# An antibody Fv against a Roseovarius DUF6455 protein

The target is a DUF6455 domain-containing protein from Roseovarius, possibly a single domain of it: MTNVTFKKHADLVDRMANTLGVDLEEVMMEGRMTMDQLGDAVLSCTGCSCPGDCETWLAARQGSADEAPDYCRNADMLVRLREGKTA

The starting Fv, numbered sequentially along its heavy (H:) and light (L:) chains, is: VH: EVQLVESGGGLVQPGGSLRLSCVASGLTSRAYVMSWVRQAPGKGLEWVSAIIEFPNEIYYSDSVKGRFTISRDSSMNTLYLQMDSLRVEDTAVYFCARSKGTIADALFPPTYDFDYWGQGTLVTVSS VL: QSVVTQPPSVSAAPGQKVTISCSGGSFVIGDNYVSWYQQLPGTAPKLLIYDDSKRPSGIPDRFSGSKSGTSATLDITGLQTGDEADYYCGTYDNRRSANVFGGGTKLTVL

A model of the two together, with the target as the first chain:
């Protein structure tokens, strides 16, 4: 897997988090998510069969949504983080 | 607007030391990647070192590893480069550069898109 | 030897197009994003292109970047005398775990 692919999916994870109201930097500073868990989230995202649909969905938003798309493998984790829980 | 100002350059003999500073203004409190990039007279650009604020990761080029130390004072928005055991081939203009990063970029080998640059400070190493 | 290769110079007349190549191996250009920088004489570099093909705000669309395999390309159309500068590509070298720049290309507008 190329560094371009990893970086592309890291961007998707960060953008999805922000769209759902989750600031990953703040979550990490609060100790609710470790670097290993962030890495696992990005790797999980690289396994997604719908990255193009994800990009289109994110592009169509104005930076806010109540729920992730059904295909997002990180949806449950991001909802937990939004609720103030740990990853 | 982001502004980077380097200082601390000068003339030094081989084996000597210098400490460069880069003061940044207009920065937000979000995590950023700060780097030193140098350019020997009449030559091309050479990346020297980088520091990532969160997580706190530091990188050096092989040409300076063990001799140079990058550090950062976030309270003063200041980046430092301590240069020890200087050699004639370290003669260059040293630029401070910044890229906007996200916390996710710290997980993988950084490809730094240097969107802000200072004007540089000259280091001359000569006997 | 530079891990990333650029032609040392290119030239063209005002209004014409030039293409500057940036070539490396699969563990450099093939695996990593490429950025491009313009350095006008006596000034600091300026970012023109990042992530292979994206332009920062304020960069006109006559500057474009692309990548195919292990070669990246900067295209400049509608050349102006103010485009005379040194141009550098930048990327990451997996084997050195370091950022690297190409050797630079001097553009002359004749």

All structures and binding outcomes here are computed predictions, and none has been measured.

## CDR-H3 and its neighbours

The first trial, H:D105R+H:A106S, is predicted to stabilize binding and becomes the current lead. H:Asp105 only grazes target Lys7, whereas the arginine packs against it, forms a salt bridge with target Asp11 and makes a backbone hydrogen bond to Asp14. H:Ser106 gives up a faint contact with target Met35. Placing a positive charge beside these aspartates probably outweighs the repulsion from Lys7, although the two changes are not tested separately.

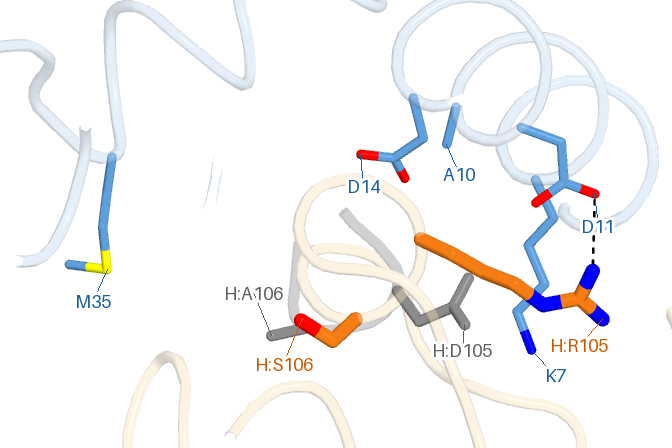
H:D105R+H:A106S near target Lys7, Asp11, Asp14 and Met35, with old side chains gray, new ones orange and target residues blue. Here and below, any dashes link polar atoms that lie close in one sampled model; the text counts only contacts that most of the models share.

Consider next H:R105E+H:T111D, which is predicted to worsen binding and is dropped. H:Asp111 turns a marginal contact with target Lys7 into a salt bridge, but H:Glu105 loses the arginine's contacts and sets a negative charge beside target Asp11. That repulsion may cost more than the new bridge provides.

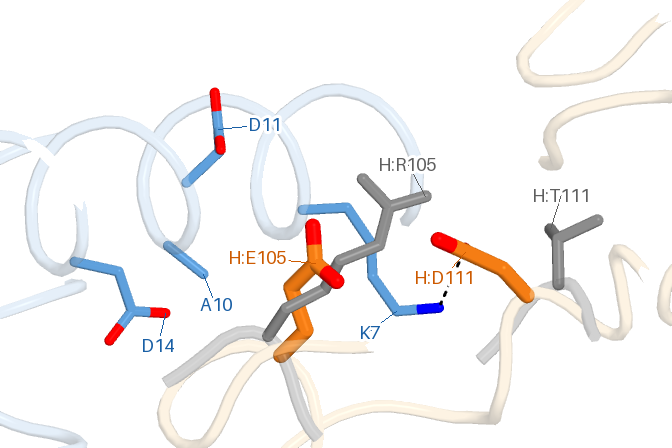
H:R105E+H:T111D with target Lys7, Ala10, Asp11 and Asp14.

With H:A31L+H:I103P, predicted binding improves, giving a new lead. H:Leu31 packs against target Glu25, which the alanine hardly reached. H:Pro103 keeps the isoleucine's contacts with target Leu24 and Glu25 but releases Leu38, while H:Ala104 gains target Val13. Proline may hold the loop in a favorable shape, though the leucine could equally account for the gain.

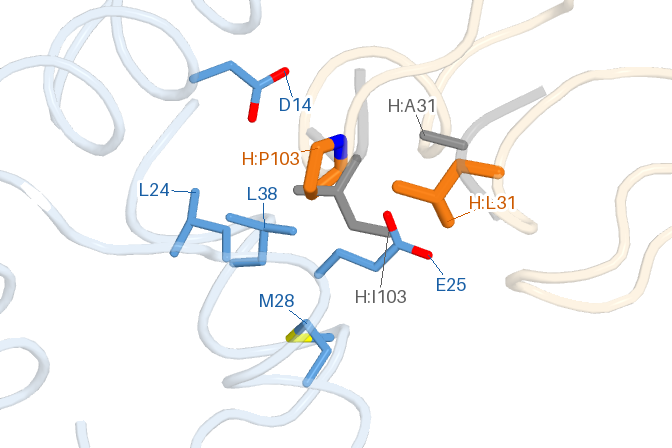
H:A31L+H:I103P with target Leu24, Glu25, Met28 and Leu38.

Carrying H:P103I+H:A104I, the Fv is expected to bind worse than the current lead, which stays. The restored H:Ile103 contacts target Glu25 but not Leu24. H:Ile104 reaches Leu24, yet loses the alanine's packing on target Ala10 and Val13 and its backbone hydrogen bond to Asp14. The larger branched side chain may keep the loop from seating against the helix.

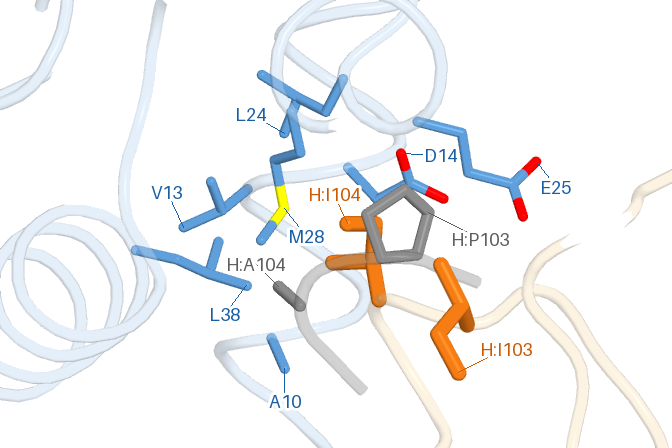
H:P103I+H:A104I with target Ala10, Val13, Asp14, Leu24, Glu25 and Leu38.

## Aromatic residues and prolines

After H:F54I+L:Y33V, the modelled interface is much less stable, and both changes are discarded. H:Phe54 covers target Met28 and Met35, while the isoleucine reaches only Met29. L:Val33 keeps target Val4 but loses the tyrosine's contact with Lys7, and the bridge from H:Arg105 to target Asp11 also disappears. Flat rings pack well against methionines and lysine stems, so shorter side chains probably leave both surfaces poorly covered.

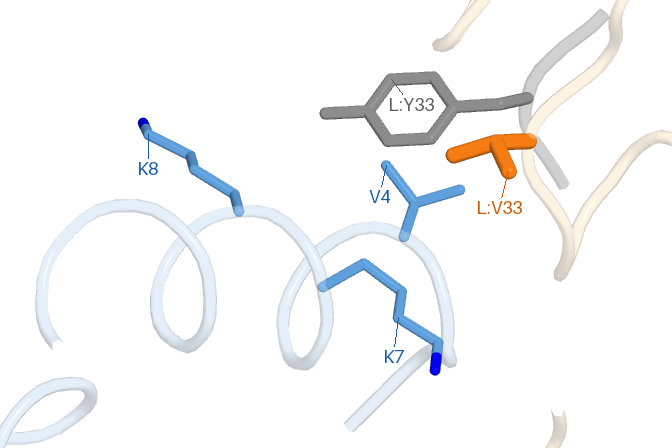
L:Y33V with target Val4, Lys7 and Lys8.

The pair H:F54S+H:P109I is predicted to destabilize binding and is not kept. H:Ser54 makes no lasting contact with the target, again uncovering Met28 and Met35. H:Ile109 packs on target Lys7, but loses the proline's contact with Asn3 and its backbone hydrogen bond to Lys7. Either loss could explain the result.

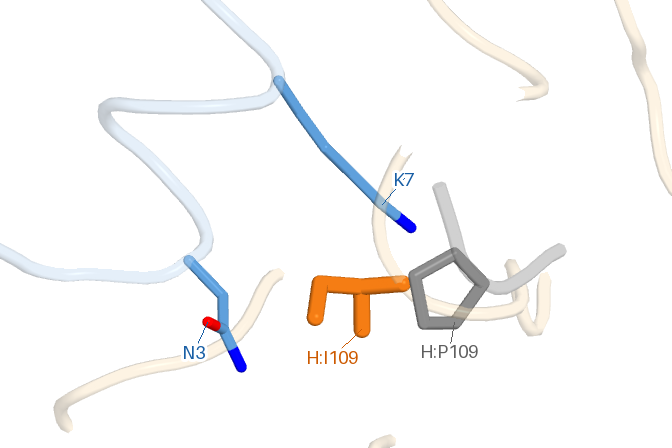
H:P109I with target Asn3 and Lys7.

Take H:R105L+L:Y33F, which greatly worsens predicted binding and leaves the lead unchanged. H:Leu105 packs against target Lys7, Ala10 and Asp11 and retains the backbone bond to Asp14, but cannot form a salt bridge. L:Phe33 keeps the tyrosine's packing and adds target Lys8, while H:Pro109 loses its hydrogen bond to Lys7. Extra nonpolar contact seems a poor substitute for charge pairing here, although the missing tyrosine hydroxyl may also matter.

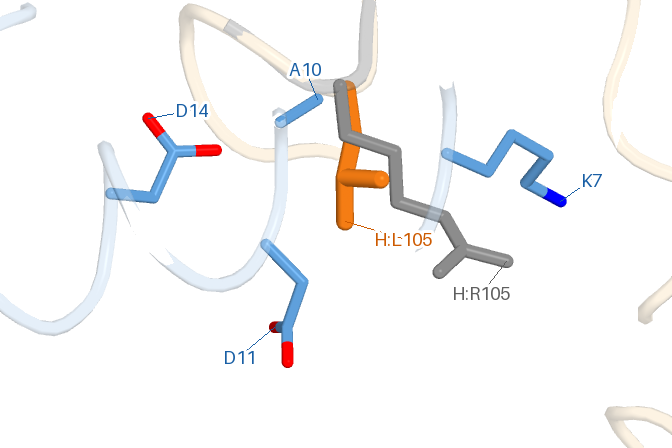
H:R105L with target Lys7, Ala10, Asp11 and Asp14.

With H:P110L+L:Y92V, predicted binding weakens, so neither change is retained. H:Pro110 and L:Tyr92 only brush target Lys7 and Asn3 respectively, and their replacements make no steady contact. The effect may be indirect, through loop support, since H:Ala104 loses target Val13 and H:Arg105 loses its backbone bond to Asp14.

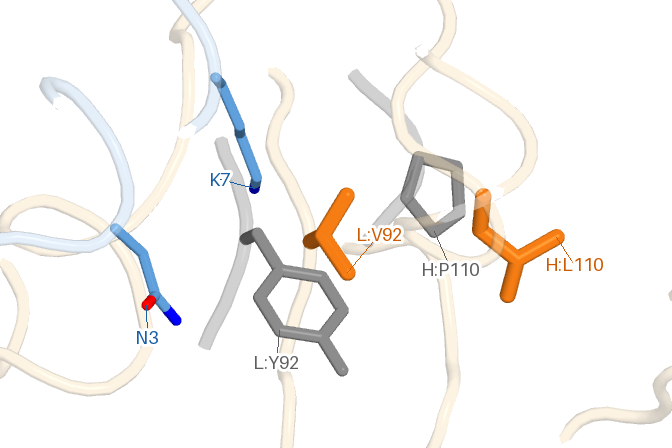
H:P110L+L:Y92V with target Asn3 and Lys7.

## CDR-H1 and the light-chain edge

Carrying H:S29R+H:L31N, the Fv is predicted to bind about as well as the current lead, which is kept. H:Arg29 replaces the serine's hydrogen bond to target Glu25 with salt bridges to Asp23 and Glu25. H:Asn31 trades the leucine's packing on Glu25 for a backbone hydrogen bond. Gains and losses may cancel, or these bridges may be worth little in competition with water.

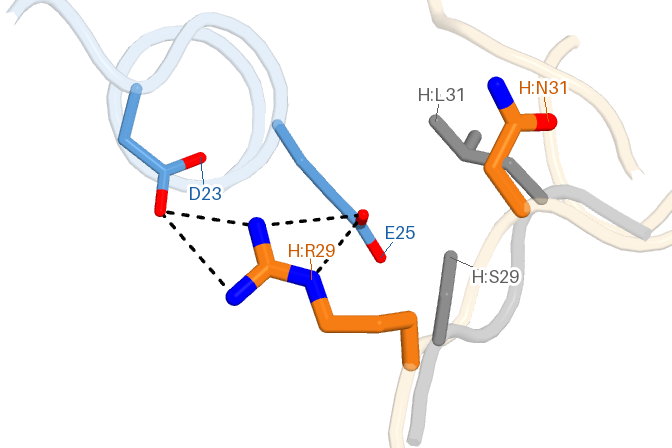
H:S29R+H:L31N with target Asp23 and Glu25.

The computed interface after H:S29G+L:D51E is far less stable, and the pair is dropped. H:Gly29 cannot supply the serine's hydrogen bond to target Glu25. L:Asp51 sits near the like-charged target Asp11, whereas the glutamate makes no steady contact. That looks like relief, but H:Arg105 loses its bridge to Asp11 and H:Ala104 loses Val13, suggesting that the disturbance spreads into CDR-H3.

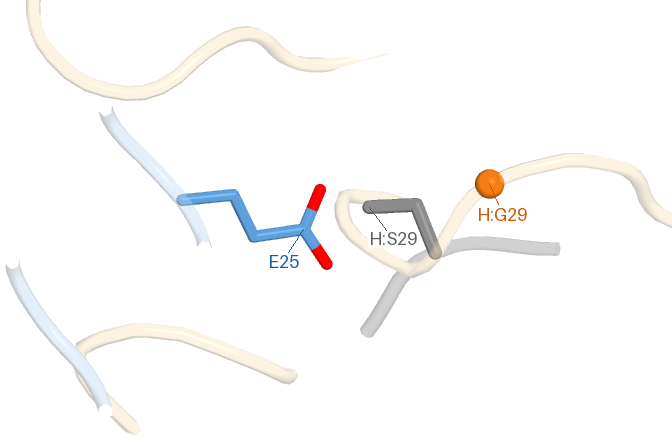
H:S29G with target Glu25.

The combination H:P103F+L:D31G is destabilizing in the prediction and is set aside. H:Phe103 keeps target Leu24 and Glu25 and adds Met28. However, H:Ala104 loses Val13, H:Arg105 its bond to Asp14 and H:Leu107 its contact with Leu38, as though the ring displaces the loop. L:Gly31 preserves the backbone pairing with target Asn3 and Val4 but loses the aspartate's packing on Thr2, which may contribute.

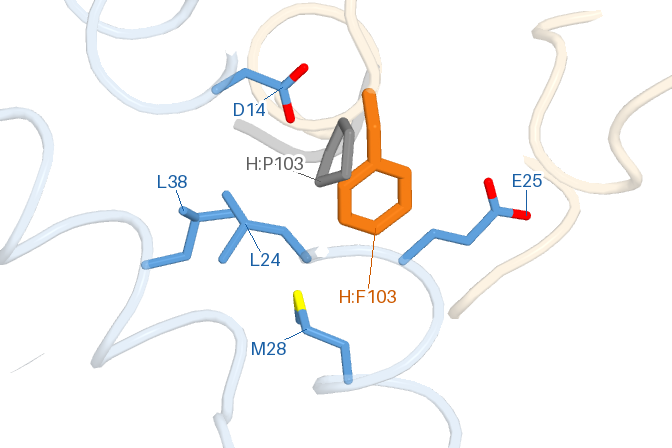
H:P103F with target Asp14, Leu24, Glu25, Met28 and Leu38.

## The nonpolar stretch of CDR-H3

Consider H:P103K+H:F108Y, which is expected to worsen binding sharply and is not carried forward. H:Lys103 still packs on target Leu24 and Glu25, and H:Tyr108 keeps the phenylalanine's contacts with Phe6, Lys7, Ala10 and Val42. H:Ala104 loses Val13, but the contacts hardly explain so large a drop. Losing proline's rigidity or burying a hydroxyl are both possibilities.

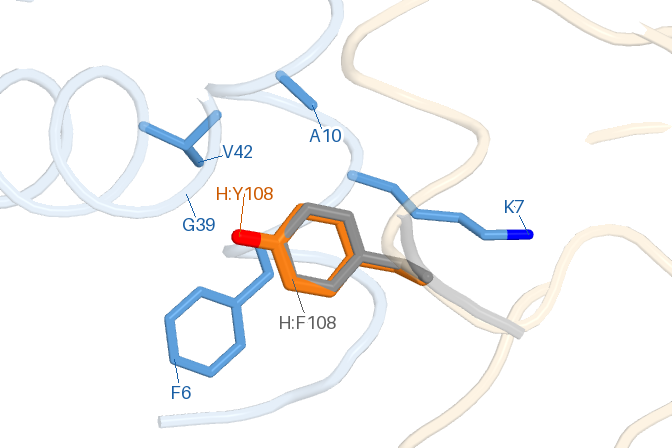
H:F108Y with target Phe6, Lys7, Ala10 and Val42.

With H:L107S+H:F108S, predicted binding weakens drastically, and the lead stands. H:Leu107 normally rests on target Met35 and Leu38, and H:Phe108 on Phe6, Lys7, Ala10 and Val42. The variant cannot be placed reliably on the target, so its contacts are unknown. Small polar serines presumably remove a hydrophobic anchor.

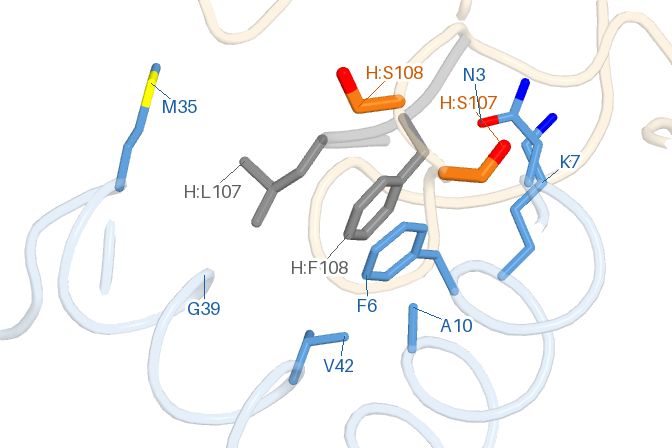
H:L107S+H:F108S, laid onto the earlier design's pose, with target Phe6, Lys7, Ala10, Met35 and Val42.

Carrying H:L107V+H:T111D, the Fv is predicted to bind better and becomes the current lead. H:Val107 keeps the leucine's contacts with target Met35 and Leu38 and adds Gly39. H:Asp111 again forms a salt bridge with target Lys7, which the threonine scarcely reached. This time H:Arg105 is present and still pairs with Asp11, though it loses its backbone bond to Asp14. Each target charge now has an opposite partner, a plausible benefit that cannot be separated from the valine's effect.

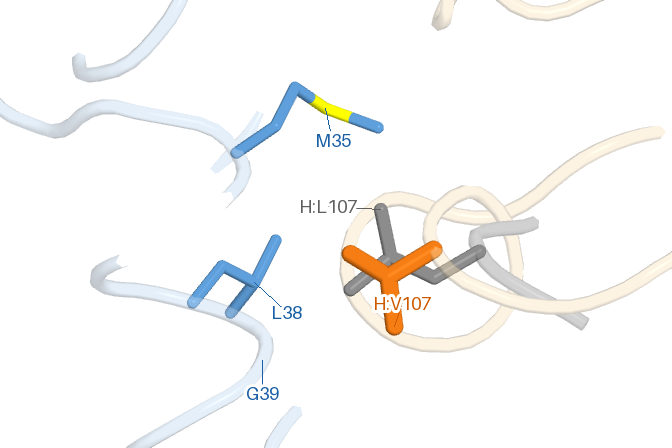
H:L107V with target Met35, Leu38 and Gly39.

## CDR-H1 and CDR-L1

After H:R30S+L:D31L, the predicted interface is far less stable, and the pair is discarded. In the lead, H:Arg30 packs on target Met29 and makes a backbone hydrogen bond to Glu25. L:Asp31 packs on target Thr2, pairs its backbone with Asn3 and Val4, and makes a further hydrogen bond to the Asn3 backbone. The variant has no dependable bound model, so we can only infer that one or both of these attachments help orient the Fv.

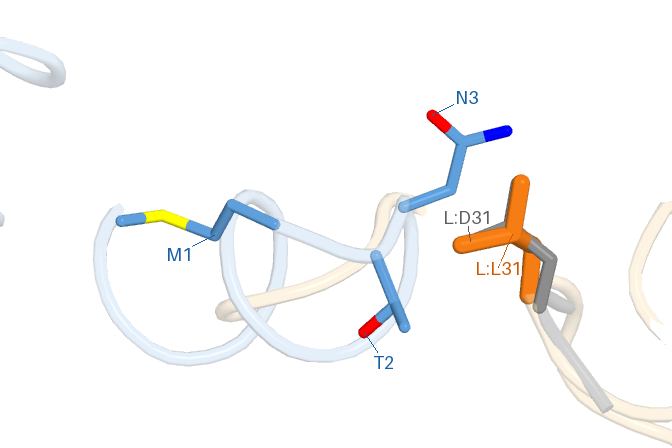
L:D31L, laid onto the earlier design's pose, with target Met1, Thr2 and Asn3.

## What the target wants from a binder

The best design carries H:A31L+H:I103P+H:D105R+H:A106S+H:L107V+H:T111D, with the light chain unchanged. Its interface is confidently modelled, and it is predicted to bind far better than the starting Fv.

Its sequence is: VH: EVQLVESGGGLVQPGGSLRLSCVASGLTSRLYVMSWVRQAPGKGLEWVSAIIEFPNEIYYSDSVKGRFTISRDSSMNTLYLQMDSLRVEDTAVYFCARSKGTPARSVFPPDYDFDYWGQGTLVTVSS VL: QSVVTQPPSVSAAPGQKVTISCSGGSFVIGDNYVSWYQQLPGTAPKLLIYDDSKRPSGIPDRFSGSKSGTSATLDITGLQTGDEADYYCGTYDNRRSANVFGGGTKLTVL

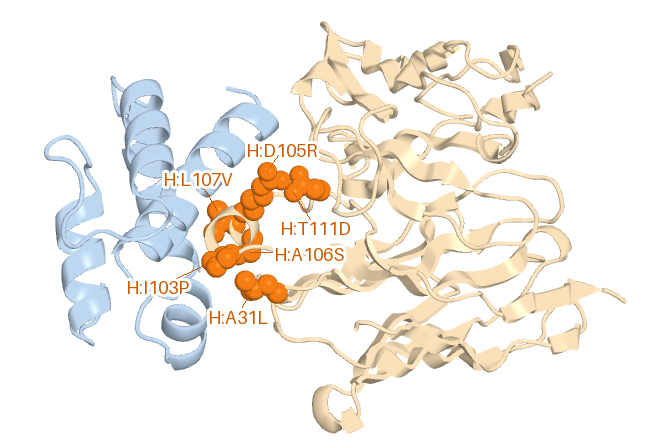
The final complex, with the target pale blue, the binder pale orange and side chains that differ from the start as orange spheres.

Since every trial pairs changes, preferences at single positions remain inferences. The predictions favor a nonpolar core, with H:Phe108 against target Phe6 and Val42, an aliphatic residue such as H:Val107 against Met35, Leu38 and Gly39, and H:Phe54 across Met28, Met29 and Met35. They also favor compact H:Pro103 and H:Ala104, the latter fitting against target Ala10, Val13 and Leu38.

Beside that core, they favor complementary charges: H:Arg105 for target Asp11 and H:Asp111 for Lys7. At the edges, the best design holds target Glu25 with H:Ser29, H:Arg30 and H:Leu31, and the target's N-terminal residues with L:Asp31, L:Asn32, L:Tyr33 and L:Asn94.

Designs fare worse in prediction when they put polar groups into the core, enlarge H:103 or H:104, or remove the positive charge at H:105. The same holds for trials that replace H:Pro109, H:Pro110, L:Asp31 or L:Tyr33. Added contacts tend to accompany better predicted binding only when CDR-H3 stays seated and its charge pairing survives.